Substitutions in a minibinder against MsrB

Target, peptide methionine sulfoxide reductase MsrB: MSNDLKNMSESYWKEKLTPEQYQVCRLKGTERPFTGELYYNHKEGTYQCVACGEPLFYSDNKYDSGCGWPSFDDPVNKSNVEFHEDNSHGMHRVEVTCKNCGSHLGHVFDDGPRDTTGQRYCINSVSLKFQPKDQK

Starting binder, 78 residues: DNQSLEDDLFLYLGPAAYRILRRPIDTDKDYDRAYSEIENAFYEFLRRNDADPEDFEEDFEEYMKEFKKEVERRRKKR

Backbone model:
Amino acid sequence: MSNDLKNMSESYWKEKLTPEQYQVCRLKGTERPFTGELYYNHKEGTYQCVACGEPLFYSDNKYDSGCGWPSFDDPVNKSNVEFHEDNSHGMHRVEVTCKNCGSHLGHVFDDGPRDTTGQRYCINSVSLKFQPKDQK
Amino acid sequence: DNQSLEDDLFLYLGPAAYRILRRPIDTDKDYDRAYSEIENAFYEFLRRNDADPEDFEEDFEEYMKEFKKEVERRRKKR
């Protein structure tokens, strides 16, 4: 399952994803802050990988960090993401990718809310799609 | 590659803005202090990347415009 998607060519992803999604998810771009459709989303539900549909974050873990990107204090499961050291541009950061398809999501920081996990997953809205909980 | 650095600028400013927003910003003096703190992060980004301020001033100003909106939003919630 994850091996199959990680073996797909970049032309597969270019065809499946919009240009903006491809730039972020595959080329590791970062969306401009405060522009993402999900930044201000407060509905209950699940944030899935836009590329492959893997559940990544619950709305219960989303909070208003004010930094310009959707922020979460924990994923649905840490085994659904991968973590990579990133020391580019004089910064020590930890990249977060979708484990199922390898798509770039954003970064995680240790400066999050002390009363929960202490972590801040700073995730590109473009890398996510939202599944509302309220299904009728 | 100024495009790549522009993305990194905002990832530099975000942690500073988040740290500042943990406390109330109720007065213009509080806001001025917050502005200066984020501006220091901007100058640190420029220094670490040997970057020309002219290439990034508009991005910084746009970020601060949005940050001010976030400060105003939090004031209204309280």
């Amino acid at each position: 399952m994850s091996n199959d998607l990680k073996n797909m060519s970049e032309s597969y992803w270019k065809e499946k994803l919009t240009p903006e999604q491809y730039q972020v998810c595959r080329l590791k771009g970062t969306e401009r802050p405060f522009t993402g459709e999900l930044y201000y989303n407060h509905k209950e539900g699940t944030y899935q990988c836009v590329a492959c549909g893997e559940p990544l974050f619950y709305s219960d873990n989303k909070y208003d960090s004010g930094c310009g990107w959707p922020s979460f204090d924990d994923p649905v499961n840490k085994s659904n993401v991968e973590f990579h050291e990133d020391n580019s541009h004089g910064m020590h950061r930890v990249e977060v990718t979708c484990k199922n398809c390898g798509s770039h999501l954003g970064h995680v920081f240790d400066d999050g809310p002390r009363d929960t996990t202490g972590q801040r997953y700073c995730i590109n809205s473009v890398s996510l799609k939202f599944q509302p909980k309220d299904q009728k | 590659d100024n495009q790549s650095l522009e993305d990194d600028l905002f990832l530099y400013l975000g942690p500073a803005a988040y740290r500042i927003l943990r406390r109330p910003i109720d007065t213009d003096k509080d806001y001025d202090r917050a502005y200066s703190e984020i501006e220091n992060a901007f100058y640190e980004f420029l220094r670490r990347n040997d970057a020309d301020p002219e290439d990034f001033e508009e991005d910084f100003e746009e970020y601060m415009k949005e940050f001010k909106k976030e400060v105003e939003r939090r004031r209204k919630k309280r």

The site consisted mostly of target loops, including T30 to F34, Y63 to W69, H89 to M91 and D111 to G112, along with strand residues such as R93 and R120. All structures and outcomes here were computed, not measured. Each round began from the parent sequence, the best design up to that point.

Round 1 tried D7M. Binder D7 lay against target T30 and hydrogen-bonded to its backbone. Predicted binding was essentially unchanged, and the parent stayed. Methionine gave up the hydrogen bond but touched both T30 and R32, perhaps an even trade.

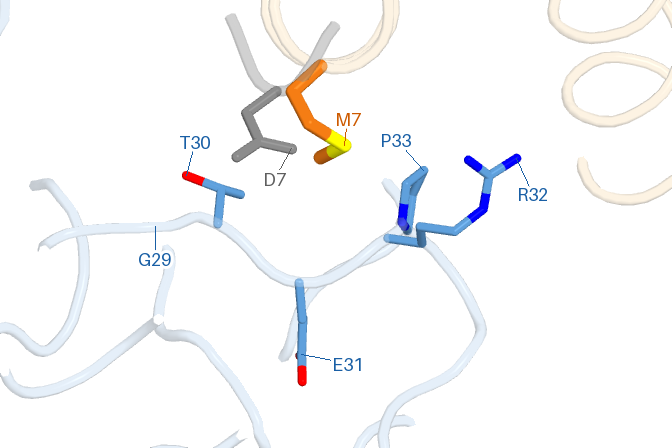
D7M near target T30 and R32, with the old side chain gray, the new one orange and target residues blue. Dashes in these pictures mark polar contacts in a single prediction; a bond that most other predictions lack is treated as absent in the text.

Round 2 tried Y12E+P15N. Binder Y12 rested on target M91, while P15 only grazed F109, D111 and R120. The computed verdict was strongly stabilizing, and this became the parent sequence. N15 packed against F109 and hydrogen-bonded to R120, which proline's side chain cannot do, while E12 scarcely reached M91. Elsewhere, binder F45 settled onto H89 and M91, and N49 bonded to the H89 backbone, although Y18 and R48 lost contacts. Either substitution, or both, could have driven the gain.

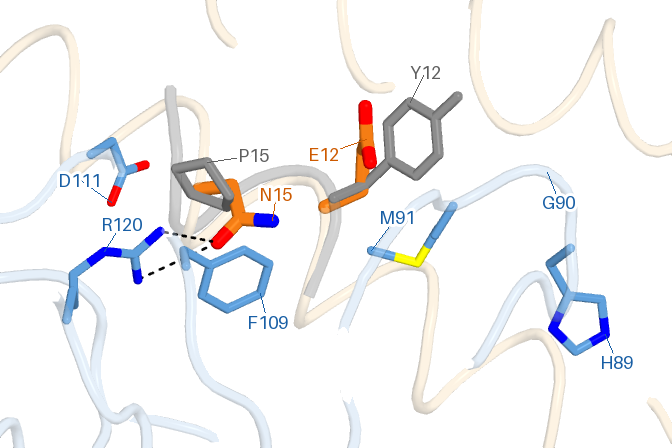
Y12E+P15N with target M91, F109, D111 and R120.

Round 3 tried R22K+K77F. Binder R22 hydrogen-bonded to the backbone of target D111, and K77 formed a salt bridge with D64. The variant was expected to bind much as before and was not kept. K22 preserved the bond and F77 found no stable partner, suggesting that the bridge was dispensable.

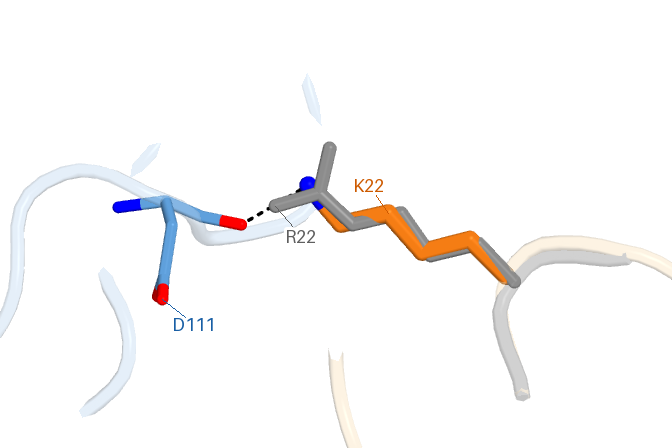
R22K beside target D111.

Round 4 tried N15T+R48Q. Binder N15 contacted target F109 and R120, while R48 brushed H89 and G90. Modeling suggested that affinity was retained, and the parent stood. T15 still bonded to R120 but left F109, Q48 made no lasting contact, and binder R19 gained a salt bridge to D111. A small hydrogen-bonding side chain may have sufficed at position 15.

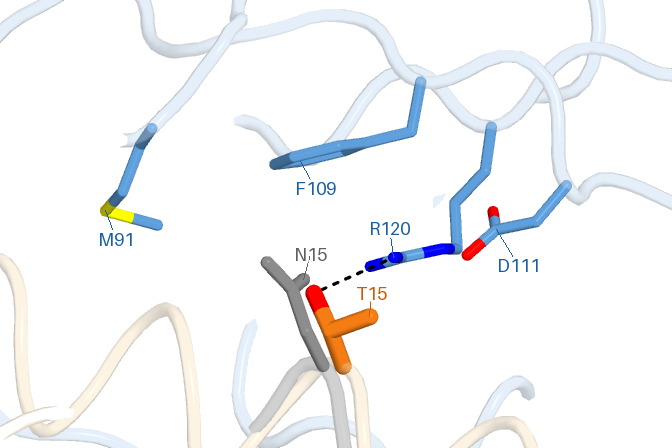
N15T with target F109, D111 and R120.

Round 5 tried E66T, where the binder's glutamate lay against target F34. Predicted binding held level, so the substitution was dropped. Threonine also touched F34, a contact that apparently needed no charge. Target R32 exchanged its salt bridge with binder E62 for one with D7.

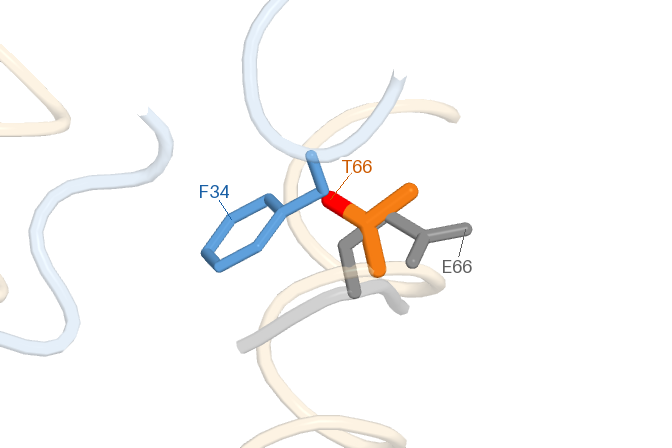
E66T beside target F34.

Round 6 tried K77R at the binder lysine paired with target D64. The change was computed to be neutral and was not adopted. Arginine kept the charge and the salt bridge, and binder D59 paired with R32. Since phenylalanine had also been tolerated, position 77 probably mattered little.

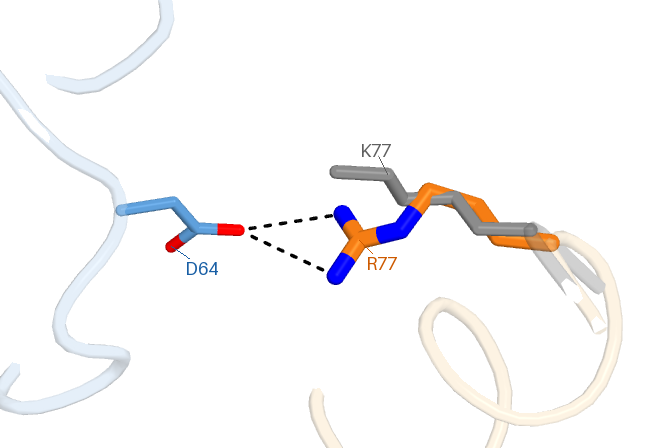
K77R beside target D64.

Round 7 tried F45K+R73N. Binder F45 covered target H89 and M91, and R73 leaned on Y40. The variant was expected to bind less tightly and was set aside. K45 bonded to the H89 backbone but lost the packing, and N73 made no consistent contact. Binder L5, D8 and N49 also lost contacts with H89 or M91. A flexible, charged lysine probably suited that patch less than an aromatic ring, though R73N may have contributed.

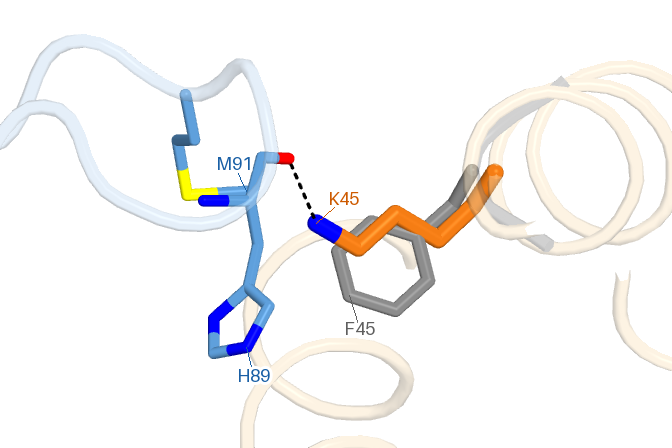
F45K with target H89 and M91.

Round 8 tried N49E+E70S. Binder N49 touched target H89 and bonded to its backbone, while E70 lay against G66. Modeling suggested a loss of affinity, and the parent remained. E49 still touched H89 but lost the bond, plausibly because a carboxylate has no hydrogen to donate. S70 only skimmed F34. Binder D59 paired with R32 and Y63 bonded to the C67 backbone, but the variant fell behind regardless, and neither substitution could be singled out.

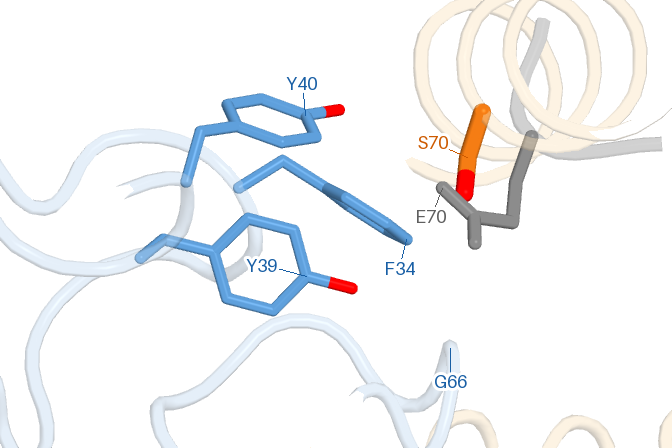
E70S with target F34, Y40 and G66.

Round 9 tried E70Q, replacing the binder glutamate next to target G66. Predicted binding was about the same, and the parent was retained. Glutamine packed on F34 and hydrogen-bonded to Y40, and the D59 and Y63 contacts reappeared. Removing the charge and adding these contacts was apparently not enough to help.

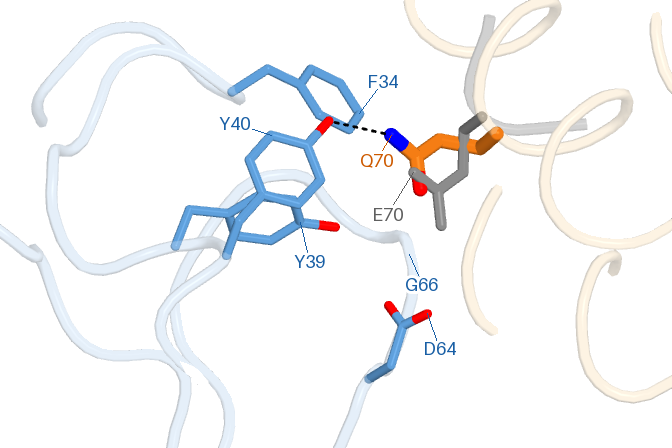
E70Q with target F34, Y40 and G66.

Round 10 tried N15P+R74L. Binder N15 engaged target F109 and R120, and R74 bonded to the backbone of D64 and S65. The computed verdict was strongly destabilizing, and both were discarded. Proline again barely reached the target, and leucine merely rested on D64. Losing hydrogen bonds at both positions was the likely cause, consistent with round 2, although their shares were unknown.

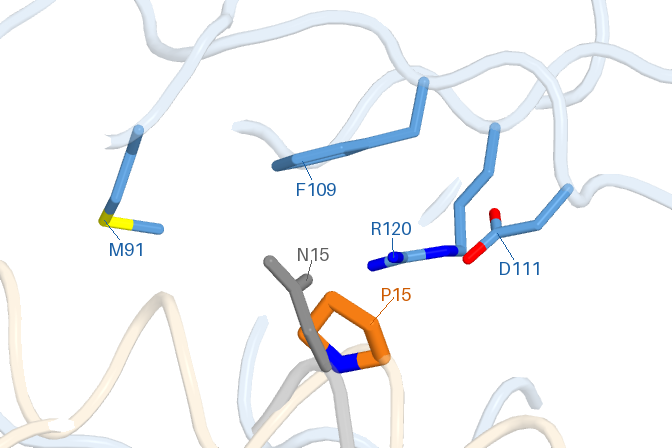
N15P with target F109, D111 and R120.

Round 11 tried E66W, again at the binder residue touching target F34. The variant was expected to bind about as well as the parent, which stayed. Tryptophan packed on F34, and binder E70 now touched it too. With glutamate, threonine and tryptophan all comparable, size seemed unimportant at position 66.

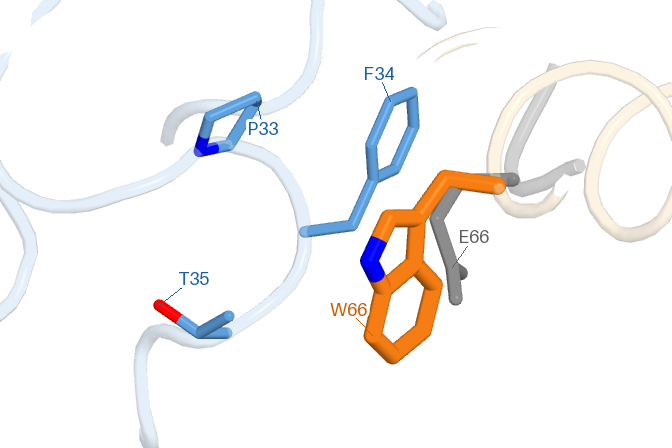
E66W with target P33, F34 and T35.

Round 12 tried R22K alone, at the binder arginine bonded to the target D111 backbone. Modeling suggested similar affinity, and nothing was carried forward. Lysine made the same bond, so either basic side chain seemed adequate. This also implied that K77F had been roughly neutral in round 3.

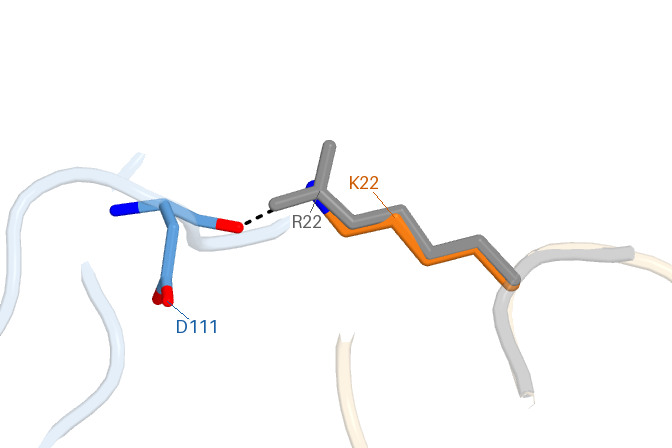
R22K next to target D111.

Round 13 tried E70T, at the binder glutamate resting on target G66. Predicted binding improved, and the variant became the parent sequence. Threonine only grazed F34 and G66. Binder D59 paired with R32, Y63 bonded to the C67 backbone, and K77 lost its bridge to D64. The same gains had accompanied glutamine and serine without an overall benefit, so the contacts did not explain the result.

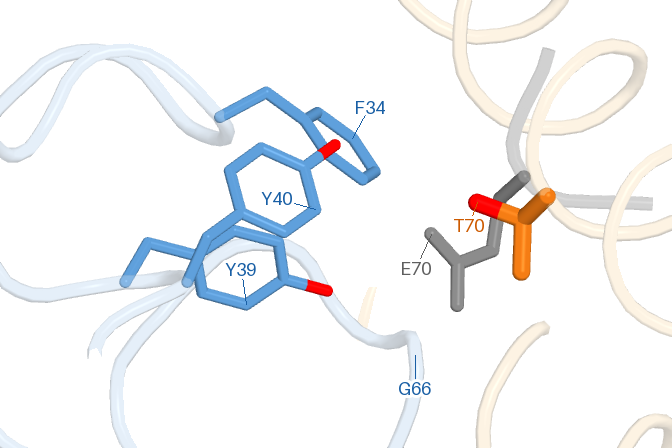
E70T with target F34, Y40 and G66.

Round 14 tried F10W+L21Q. Binder F10 packed against target R32, P33 and W69, and L21 against G66. The pair was computed to be destabilizing and was not kept. W10 touched the same residues and Q21 added a bond to the G66 backbone, while binder D59 lost its bridge to R32. The larger ring may have fitted less well, or the polar glutamine may have been costly to bury.

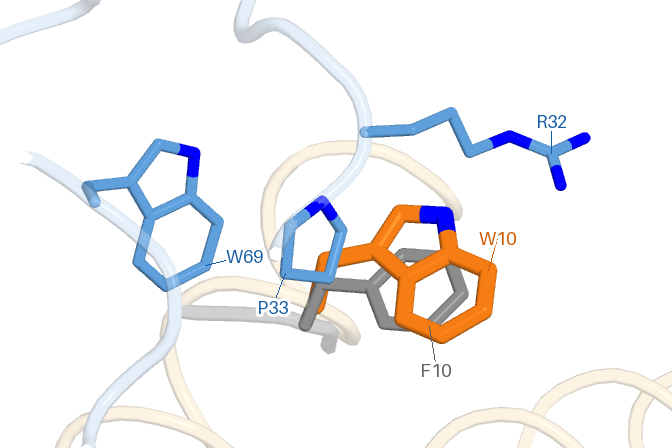
F10W with target R32, P33 and W69.

Round 15 tried Y18R+N49Q. Binder Y18 lay on target S65, D111 and R120 and bonded to the D111 backbone, while N49 touched and bonded to H89. Binding was expected to be much the same, and the parent stood. R18 kept most of these contacts, though it left S65 and put a positive charge near R120. Q49 kept the H89 backbone bond that glutamate had lost, suggesting that a donor was useful there.

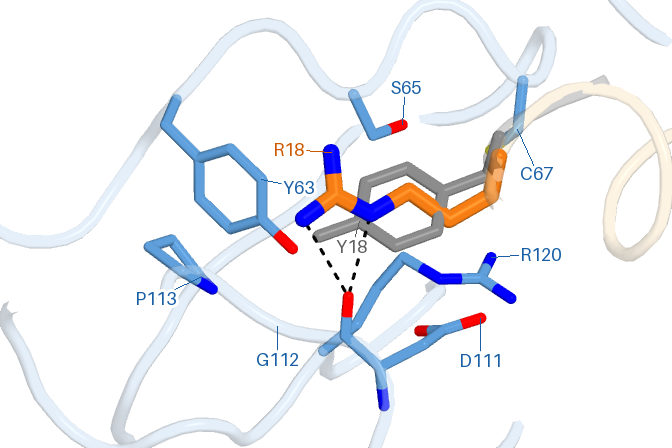
Y18R with target S65, D111 and R120.

Round 16 tried L5I, where the binder's leucine touched target H89. Modeling suggested that affinity was preserved, and the substitution was not adopted. Isoleucine made the same contact, as might be expected of a similarly sized nonpolar residue.

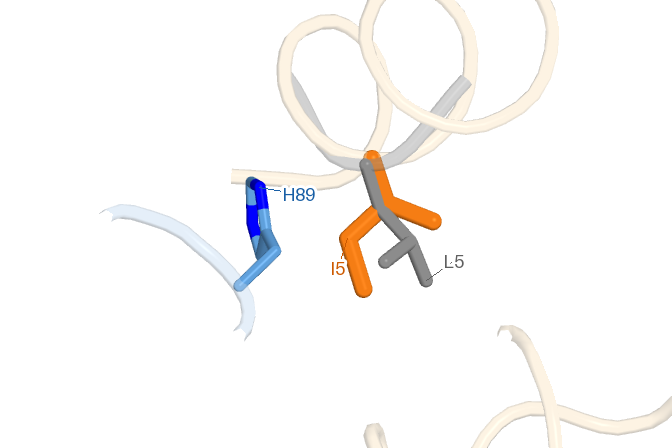
L5I beside target H89.

The best design carried Y12E+P15N+E70T. It was predicted to bind far better than the starting binder, with a confidently modeled interface.

Final sequence: DNQSLEDDLFLELGNAAYRILRRPIDTDKDYDRAYSEIENAFYEFLRRNDADPEDFEEDFEEYMKEFKKTVERRRKKR

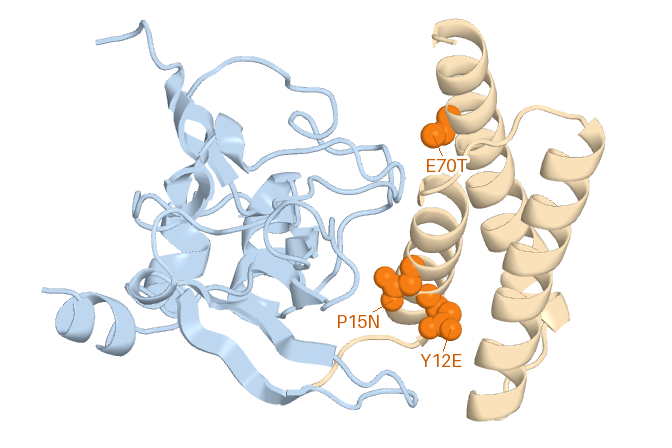
The final complex, with the target pale blue, the binder pale orange and side chains that differ from the start as orange spheres.

The predictions favored a small hydrogen-bonding residue at binder position 15, facing target R120, and threonine at 70. Around target H89 and M91, they favored phenylalanine at 45, an amide at 49 and leucine or isoleucine at 5. Binder F10 on target R32, P33 and W69, L21 on G66 and R74 at D64 also appeared worth keeping, though most of this evidence came from paired substitutions. Binder D8, L11 and Y63 made several contacts but were never varied. Positions 7, 18, 22, 48, 66 and 77 tolerated the alternatives tried.

The combinations to avoid, by prediction, were N15P+R74L above all, then F45K+R73N, N49E+E70S and F10W+L21Q. Most of them removed hydrogen bonds or aromatic packing, while added bulk or an extra hydrogen bond did not reliably help.